Scientist: The target is an HPr domain-containing protein from Luteococcus: MRQQTVTVTIPGGIHARIAAELAAVVAAHTSSVFLMAGRMTSLARSWEVLGLGVSQGEQVTVIADGRDEEQALAAVVALLGH

The starting binder is an antibody Fv: VH: QVQLQESGPGLVKPSETLSLTCTVSGFSVSDDYWHWVRQAPGKGLEWLGVILADGETSYNTPFTSRLTISVDTSKNQFSLKLSSVTAADTAVYYCARLAVGSPEHWGQGTLVTVSS VL: EIVLTQSPDFQSVTPKEKVTITCRASQSVKAILHWYQQKPDQSPKLLIKHASELASGIPSRFSGSGSGTDFTLTINSLEAEDAATYYCQQDLDILFTFGQGTKLEIK

Here is the predicted structure of the unmutated complex.
Amino acid sequence: MRQQTVTVTIPGGIHARIAAELAAVVAAHTSSVFLMAGRMTSLARSWEVLGLGVSQGEQVTVIADGRDEEQALAAVVALLGH
Amino acid sequence: QVQLQESGPGLVKPSETLSLTCTVSGFSVSDDYWHWVRQAPGKGLEWLGVILADGETSYNTPFTSRLTISVDTSKNQFSLKLSSVTAADTAVYYCARLAVGSPEHWGQGTLVTVSS
Amino acid sequence: EIVLTQSPDFQSVTPKEKVTITCRASQSVKAILHWYQQKPDQSPKLLIKHASELASGIPSRFSGSGSGTDFTLTINSLEAEDAATYYCQQDLDILFTFGQGTKLEIK
């Protein structure tokens, strides 16, 4: 299992197109991927991520667990941030 | 590199089901998210819905009872079914990949006429 | 449902002039507003993403501004090829919506 905290740089934060792009990135990997914001956790491949209420400039922790966890983590971090 | 092409009948009878297919080339249909958008003659763009890579959907509110979007991985296609059509459903239908982090792609559109 | 209302519906414009189109959202969409151009018999084309970011390959005469509920698309020196219909679009949540469109014609 790998994890990394990232500052969301996307204008408007995590919104519907980003949820769709997250689902696509995760679907290309075999690992399970989760986002954590404060005390809330969501699968990175569902509409649930919108419920985290993450705005631009806020932090999320990306958690990847599986055979390709390092690649999956890097891909999601790249989508959300730097 | 990614190309989208709509196909299906150009004429559908009232009360029947409008069925369209979008063939995806240059990318796997199961690894992405796919939209349908339509435009009645002389009118504006109307978003119909999207299907995510995990199979979850979102449909525009007027269409929730009539619209189904699905994926066929064996043919690398996704599809639209709109039941109980009327003349108001006559439009150009576009399949699309609406994106901001990656390039956006649209099909060329196909006209479907609902008429007896 | 978030309703996007554009103004004007139609405008006849002179080449080389500055053109401004507005979009008003029925509730805040933060910066999650995009602009599309559609020429006759063509698919829509993304111009501006996230209110103000130019899409790849779009000429710098196009610009966007605004946040919350009030947004503007500006064409700083109109060219004949800019005659088209322009749409704003939002995707704050799972329901995507388009504005009704603004048609620009050359005088």

Where do they meet?

Colleague: The site centres on target Arg17, which forms salt bridges with VH Glu104 and VL Asp91 and hydrogen bonds with VL Tyr36 and Gln89. CDR-H2 lies against target Trp47, while VL covers the target loop bearing Pro11, Gly12 and His15. Numbering runs sequentially along each chain. All structures and effects on binding here are computed, not measured.

Scientist: The first round changes VH Gly101 to Tyr and VL Ile32 to Val. The glycine's backbone hydrogen-bonds to target Glu21, and the isoleucine touches target Gly12 and His15. Does the pair bring about stronger binding?

Colleague: Yes, far stronger binding is predicted, and this becomes the working design. VH Tyr101 keeps the backbone bond and reaches from CDR-H3 to target Ile10, Ile18, Leu79 and His82, while VL Val32 keeps the isoleucine's partners. Covering that largely hydrophobic patch probably helps, though this round cannot separate the changes.

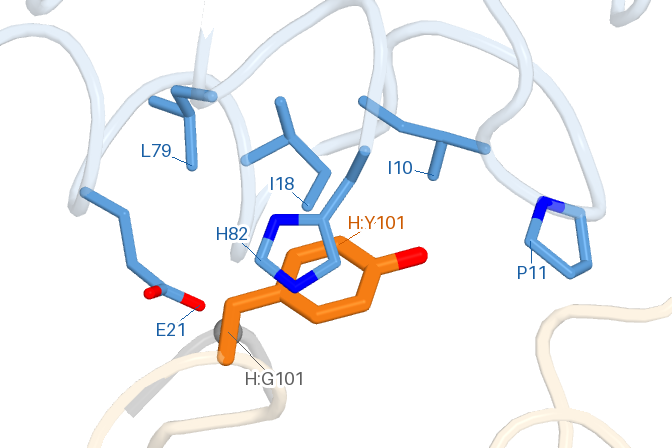
VH Gly101 to Tyr, old residue gray and new orange, with target Ile10, Ile18, Glu21, Leu79 and His82 in blue. The close-ups each come from a single predicted structure, whose polar contacts are dashed; some don't hold up in repeat predictions, and the text doesn't count them.

Scientist: VH Ala53 grazes target Ala23, Ala24 and Ala27, and VL Phe96 rests on target Ala16 and Arg17. Do VH Ala53 to Phe and VL Phe96 to Leu reduce binding?

Colleague: Yes, predicted binding drops sharply. VH Phe53 meets target Ala23 and Arg45, but VL Leu96 loses target Arg17, and VH Tyr33 slips off target Glu21 and Ala24. Either the added bulk or the lost ring could be responsible.

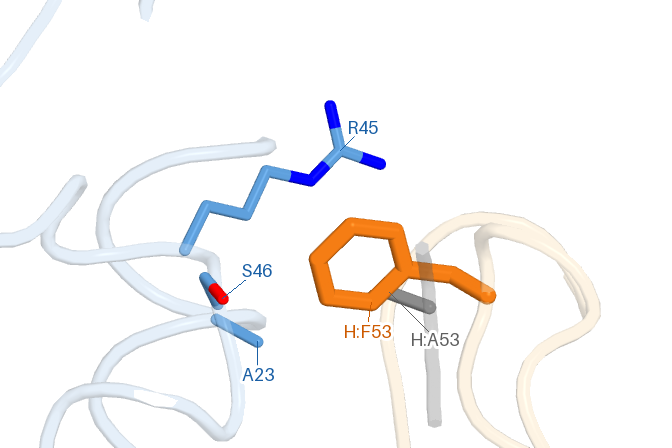
VH Ala53 to Phe, with target Ala23, Arg45 and Ser46.

Scientist: VL Val32 in CDR-L1 sits against target Gly12 and His15. Does the Val32 to Met variant bind more tightly?

Colleague: No, modelled binding is much weaker. No reliable pose emerges, so I can only infer that this spot suits a compact, branched side chain better than a long, flexible one.

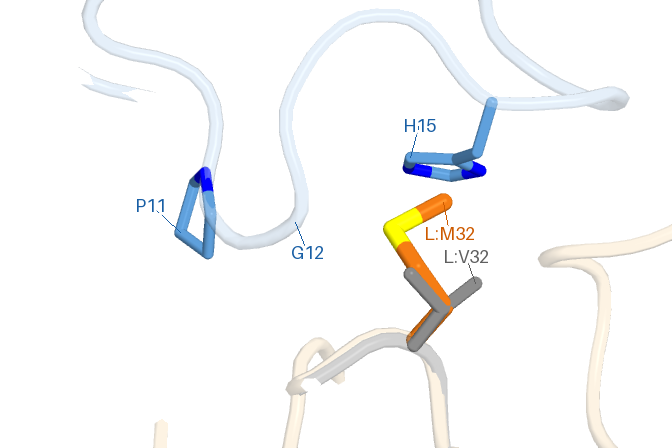
VL Val32 to Met, overlaid on the earlier pose beside target Pro11, Gly12 and His15.

Scientist: VH Tyr33 in CDR-H1 lies along target Ala20, Glu21 and Ala24. Does Tyr33 to Pro improve binding, or is it a liability?

Colleague: It's a predicted liability. Proline retains only target Ala20, although VH Ala99 and Ser102 pick up target Glu21. The aromatic ring presumably covers more of the helix than proline can.

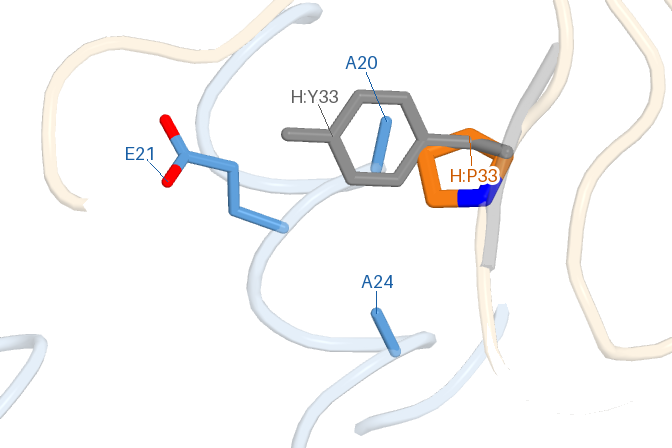
VH Tyr33 to Pro, with target Ala20, Glu21 and Ala24.

Scientist: VL Ile94 in CDR-L3 touches target Trp47. Could Ile94 to Met cost the binder some grip?

Colleague: Yes, the predicted grip loosens greatly, and the complex cannot be placed with confidence. Methionine is also hydrophobic, so its extra reach may be the difficulty beside the bulky tryptophan.

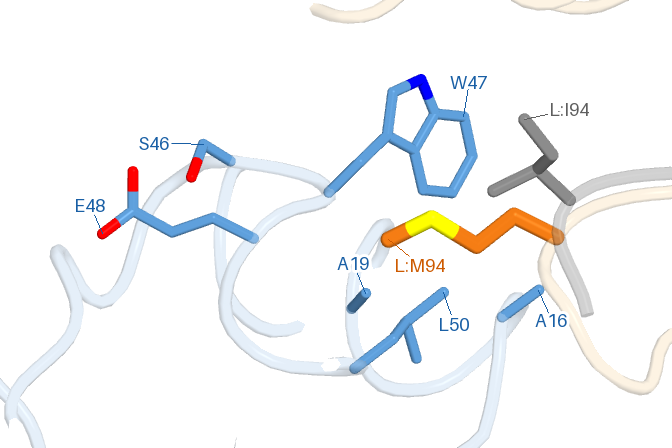
VL Ile94 to Met, overlaid on the earlier pose near target Ala16, Trp47 and Leu50.

Scientist: VH Leu98 in CDR-H3 only brushes target Arg17. I'd welcome your opinion on whether Leu98 to Lys pushes affinity up or down.

Colleague: Far down, by the prediction, with no dependable structure to inspect. A positive charge here might repel target Arg17 or compete for its acidic partners.

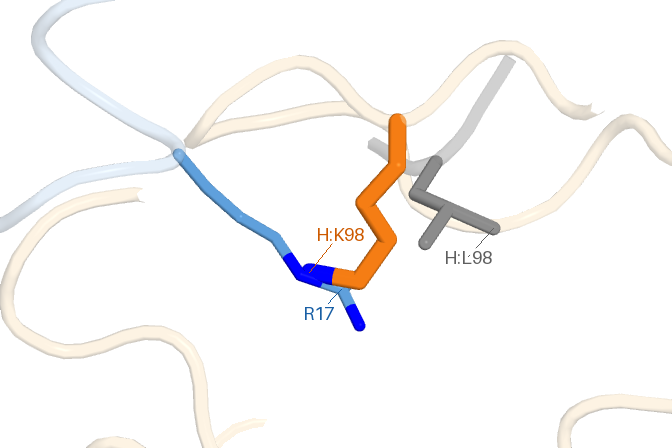
VH Leu98 to Lys, overlaid on the earlier pose beside target Arg17.

Scientist: Back at VL Ile94, against target Trp47, does Ile94 to Ala give stronger binding than the working design?

Colleague: Yes, stronger binding is expected, and the change joins the working design. Alanine still touches target Trp47, and VH Leu52 and Ala53 now settle against target Ala23. The smaller side chain may let the neighbouring CDR-H2 seat more closely.

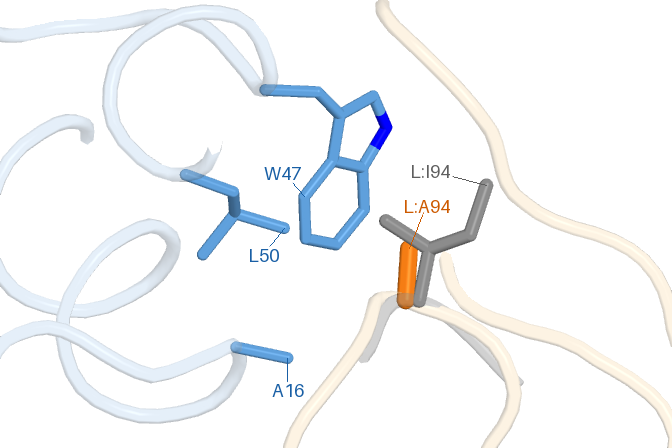
VL Ile94 to Ala, with target Ala16, Trp47 and Leu50.

Scientist: Besides its salt bridge to target Arg17, VL Asp91 hydrogen-bonds to target His15 and the backbone of target Ala16 and Arg17. Does Asp91 to Arg reduce binding?

Colleague: Yes, computed binding falls steeply, and the pose is uncertain. Reversing the charge probably turns attraction into repulsion and disrupts the surrounding hydrogen bonds.

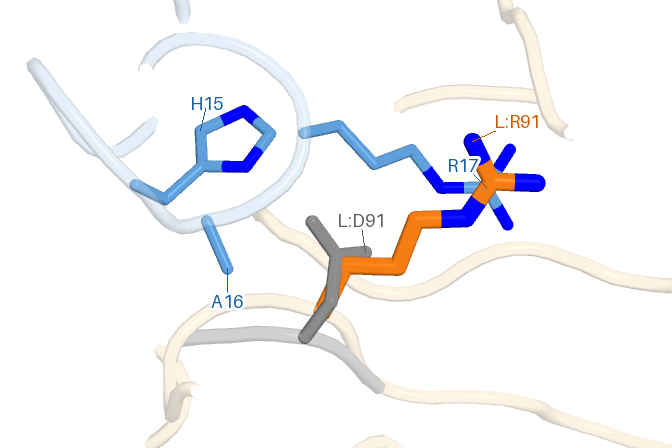
VL Asp91 to Arg, overlaid on the earlier pose with target His15, Ala16 and Arg17.

Scientist: VL His34 and Phe96 both flank target Arg17, and the phenylalanine also meets target Ala16. Does a variant with VL His34 to Ile and Phe96 to Met bind more tightly?

Colleague: No, predicted binding is far weaker, and no trustworthy arrangement appears. Flat rings may enclose the arginine better than aliphatic chains do, but neither change can be blamed alone.

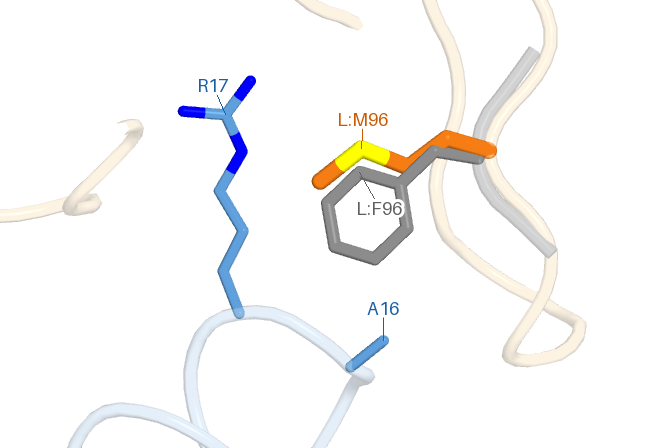
VL Phe96 to Met, overlaid on the earlier pose with target Ala16 and Arg17.

Scientist: VH Tyr101 covers target Ile10, Ile18, Leu79 and His82, with its backbone bonded to target Glu21. Is Tyr101 to His an improvement or a liability?

Colleague: A severe liability in the model. The pose shifts, the histidine lands on target Leu50, and VH Glu56 loses its bond to the backbone of target Trp47. A smaller, more polar ring seems poorly suited to the hydrophobic patch.

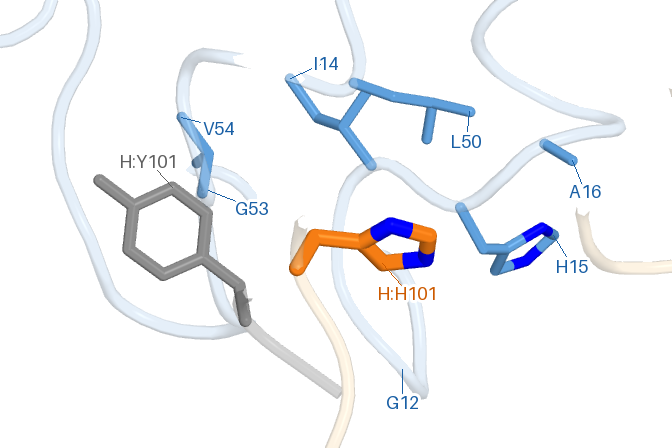
VH Tyr101 to His, with target His15, Ala16 and Leu50.

Scientist: VL Lys30 touches target Gly12, while VL His50 touches target Pro11 and hydrogen-bonds to target His15. Could VL Lys30 to Tyr with His50 to Thr cost some grip?

Colleague: Yes, much of the predicted grip goes, and no contacts can be assigned reliably. Threonine may be too short to reach target His15, or tyrosine may crowd the loop.

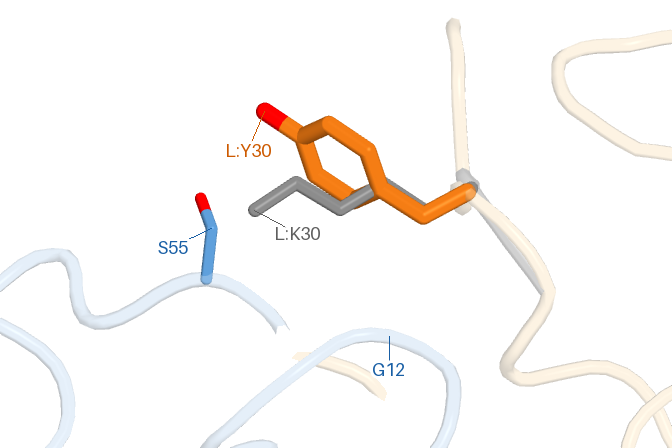
VL Lys30 to Tyr, overlaid on the earlier pose near target Gly12 and Ser55.

Scientist: VL Val32 contacts target Gly12 and His15, and VL Leu92 skims target His15, Ala16 and Leu50. Do VL Val32 to Thr and Leu92 to Trp push affinity up or down?

Colleague: Down, as modelled. Threonine keeps only target His15, while tryptophan meets target Gly12 and His15 and makes a backbone bond with target Ala16. VH Tyr33 gains hydrogen bonds, but VH Glu56 lets go of target Trp47, so the losses may outweigh the gains.

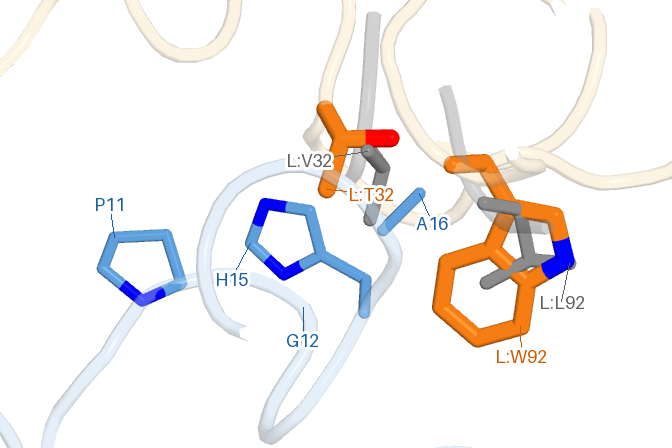
VL Val32 to Thr and Leu92 to Trp, with target Pro11, Gly12, His15 and Ala16.

Scientist: VL Asp93 scarcely reaches target Ala16 and Leu50, while VL Phe96 presses on target Ala16 and Arg17. Do VL Asp93 to Ser and Phe96 to Val strengthen binding?

Colleague: No, predicted binding weakens greatly. Serine stays marginal, valine makes no lasting contact, and VH Val100 loses its backbone bond to target Glu21. Every variant lacking VL Phe96 fares badly, suggesting that the ring matters, though each carries a second change.

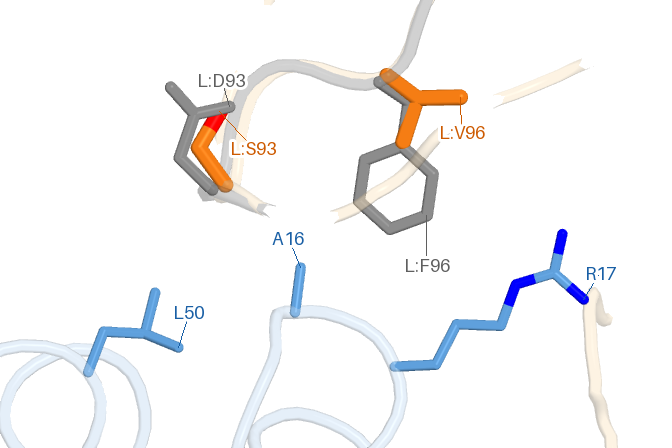
VL Asp93 to Ser and Phe96 to Val, with target Ala16, Arg17 and Leu50.

Scientist: VL Lys30 lies against target Gly12, and VL Ala94 against target Trp47. Do VL Lys30 to Asn and Ala94 to Met reduce binding?

Colleague: Yes, a large reduction is predicted. The binder docks differently, with asparagine at target Ser32 and Leu43, and methionine on target Ala20 and Trp47. This fits methionine's earlier result at VL position 94, although asparagine may contribute.

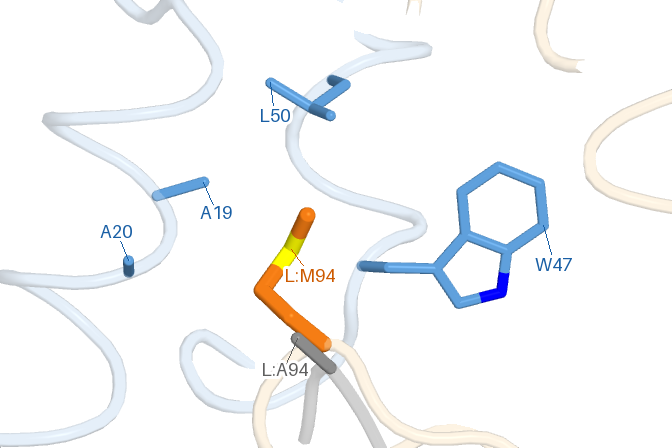
VL Ala94 to Met, with target Ala19, Ala20, Trp47 and Leu50.

Scientist: VH Tyr101 still spans the patch around target Ile18 and Leu79. Does the Tyr101 to Gly variant bind more tightly?

Colleague: No, computed binding is weaker. Glycine has no stable contact here, and VH Val100 loses its bond to target Glu21, though VH Tyr33 gains one. This single change shows that the tyrosine contributes to the prediction, probably by burying hydrophobic surface.

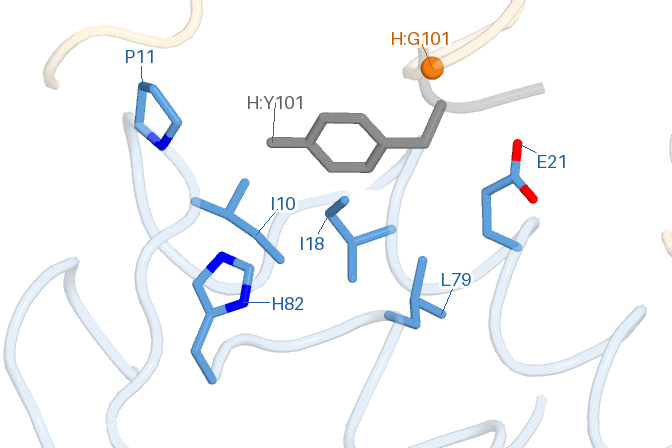
VH Tyr101 to Gly, with target Ile10, Ile18, Glu21, Leu79 and His82.

Scientist: Which design ranks highest overall?

Colleague: The one carrying VH Gly101 to Tyr, VL Ile32 to Val and VL Ile94 to Ala. It is predicted to bind far better than the start, with a confidently modelled interface: VH: QVQLQESGPGLVKPSETLSLTCTVSGFSVSDDYWHWVRQAPGKGLEWLGVILADGETSYNTPFTSRLTISVDTSKNQFSLKLSSVTAADTAVYYCARLAVYSPEHWGQGTLVTVSS VL: EIVLTQSPDFQSVTPKEKVTITCRASQSVKAVLHWYQQKPDQSPKLLIKHASELASGIPSRFSGSGSGTDFTLTINSLEAEDAATYYCQQDLDALFTFGQGTKLEIK

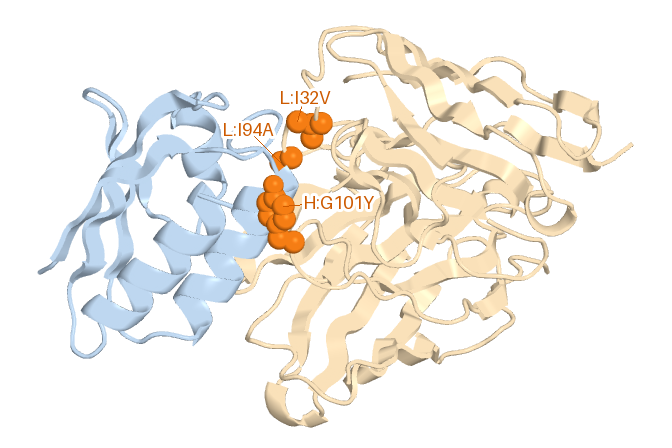
The whole final complex, target pale blue and binder pale orange, with side chains that differ from the start as orange spheres.

Scientist: What does this target want from a binder?

Colleague: The predictions favor an acidic, ring-lined pocket for target Arg17, with VL Asp91 and VH Glu104 supplying charge and VL His34 and Phe96 alongside. Of these, only VL Asp91 is changed in isolation. They also favor tyrosine at VH 101 for the hydrophobic patch and at VH 33 for the helix, a small alanine at VL 94 beside target Trp47, and a compact hydrophobic residue at VL 32. They argue against positive charge near target Arg17, methionine at VL 32 or 94, and giving up the aromatic rings that cover the site.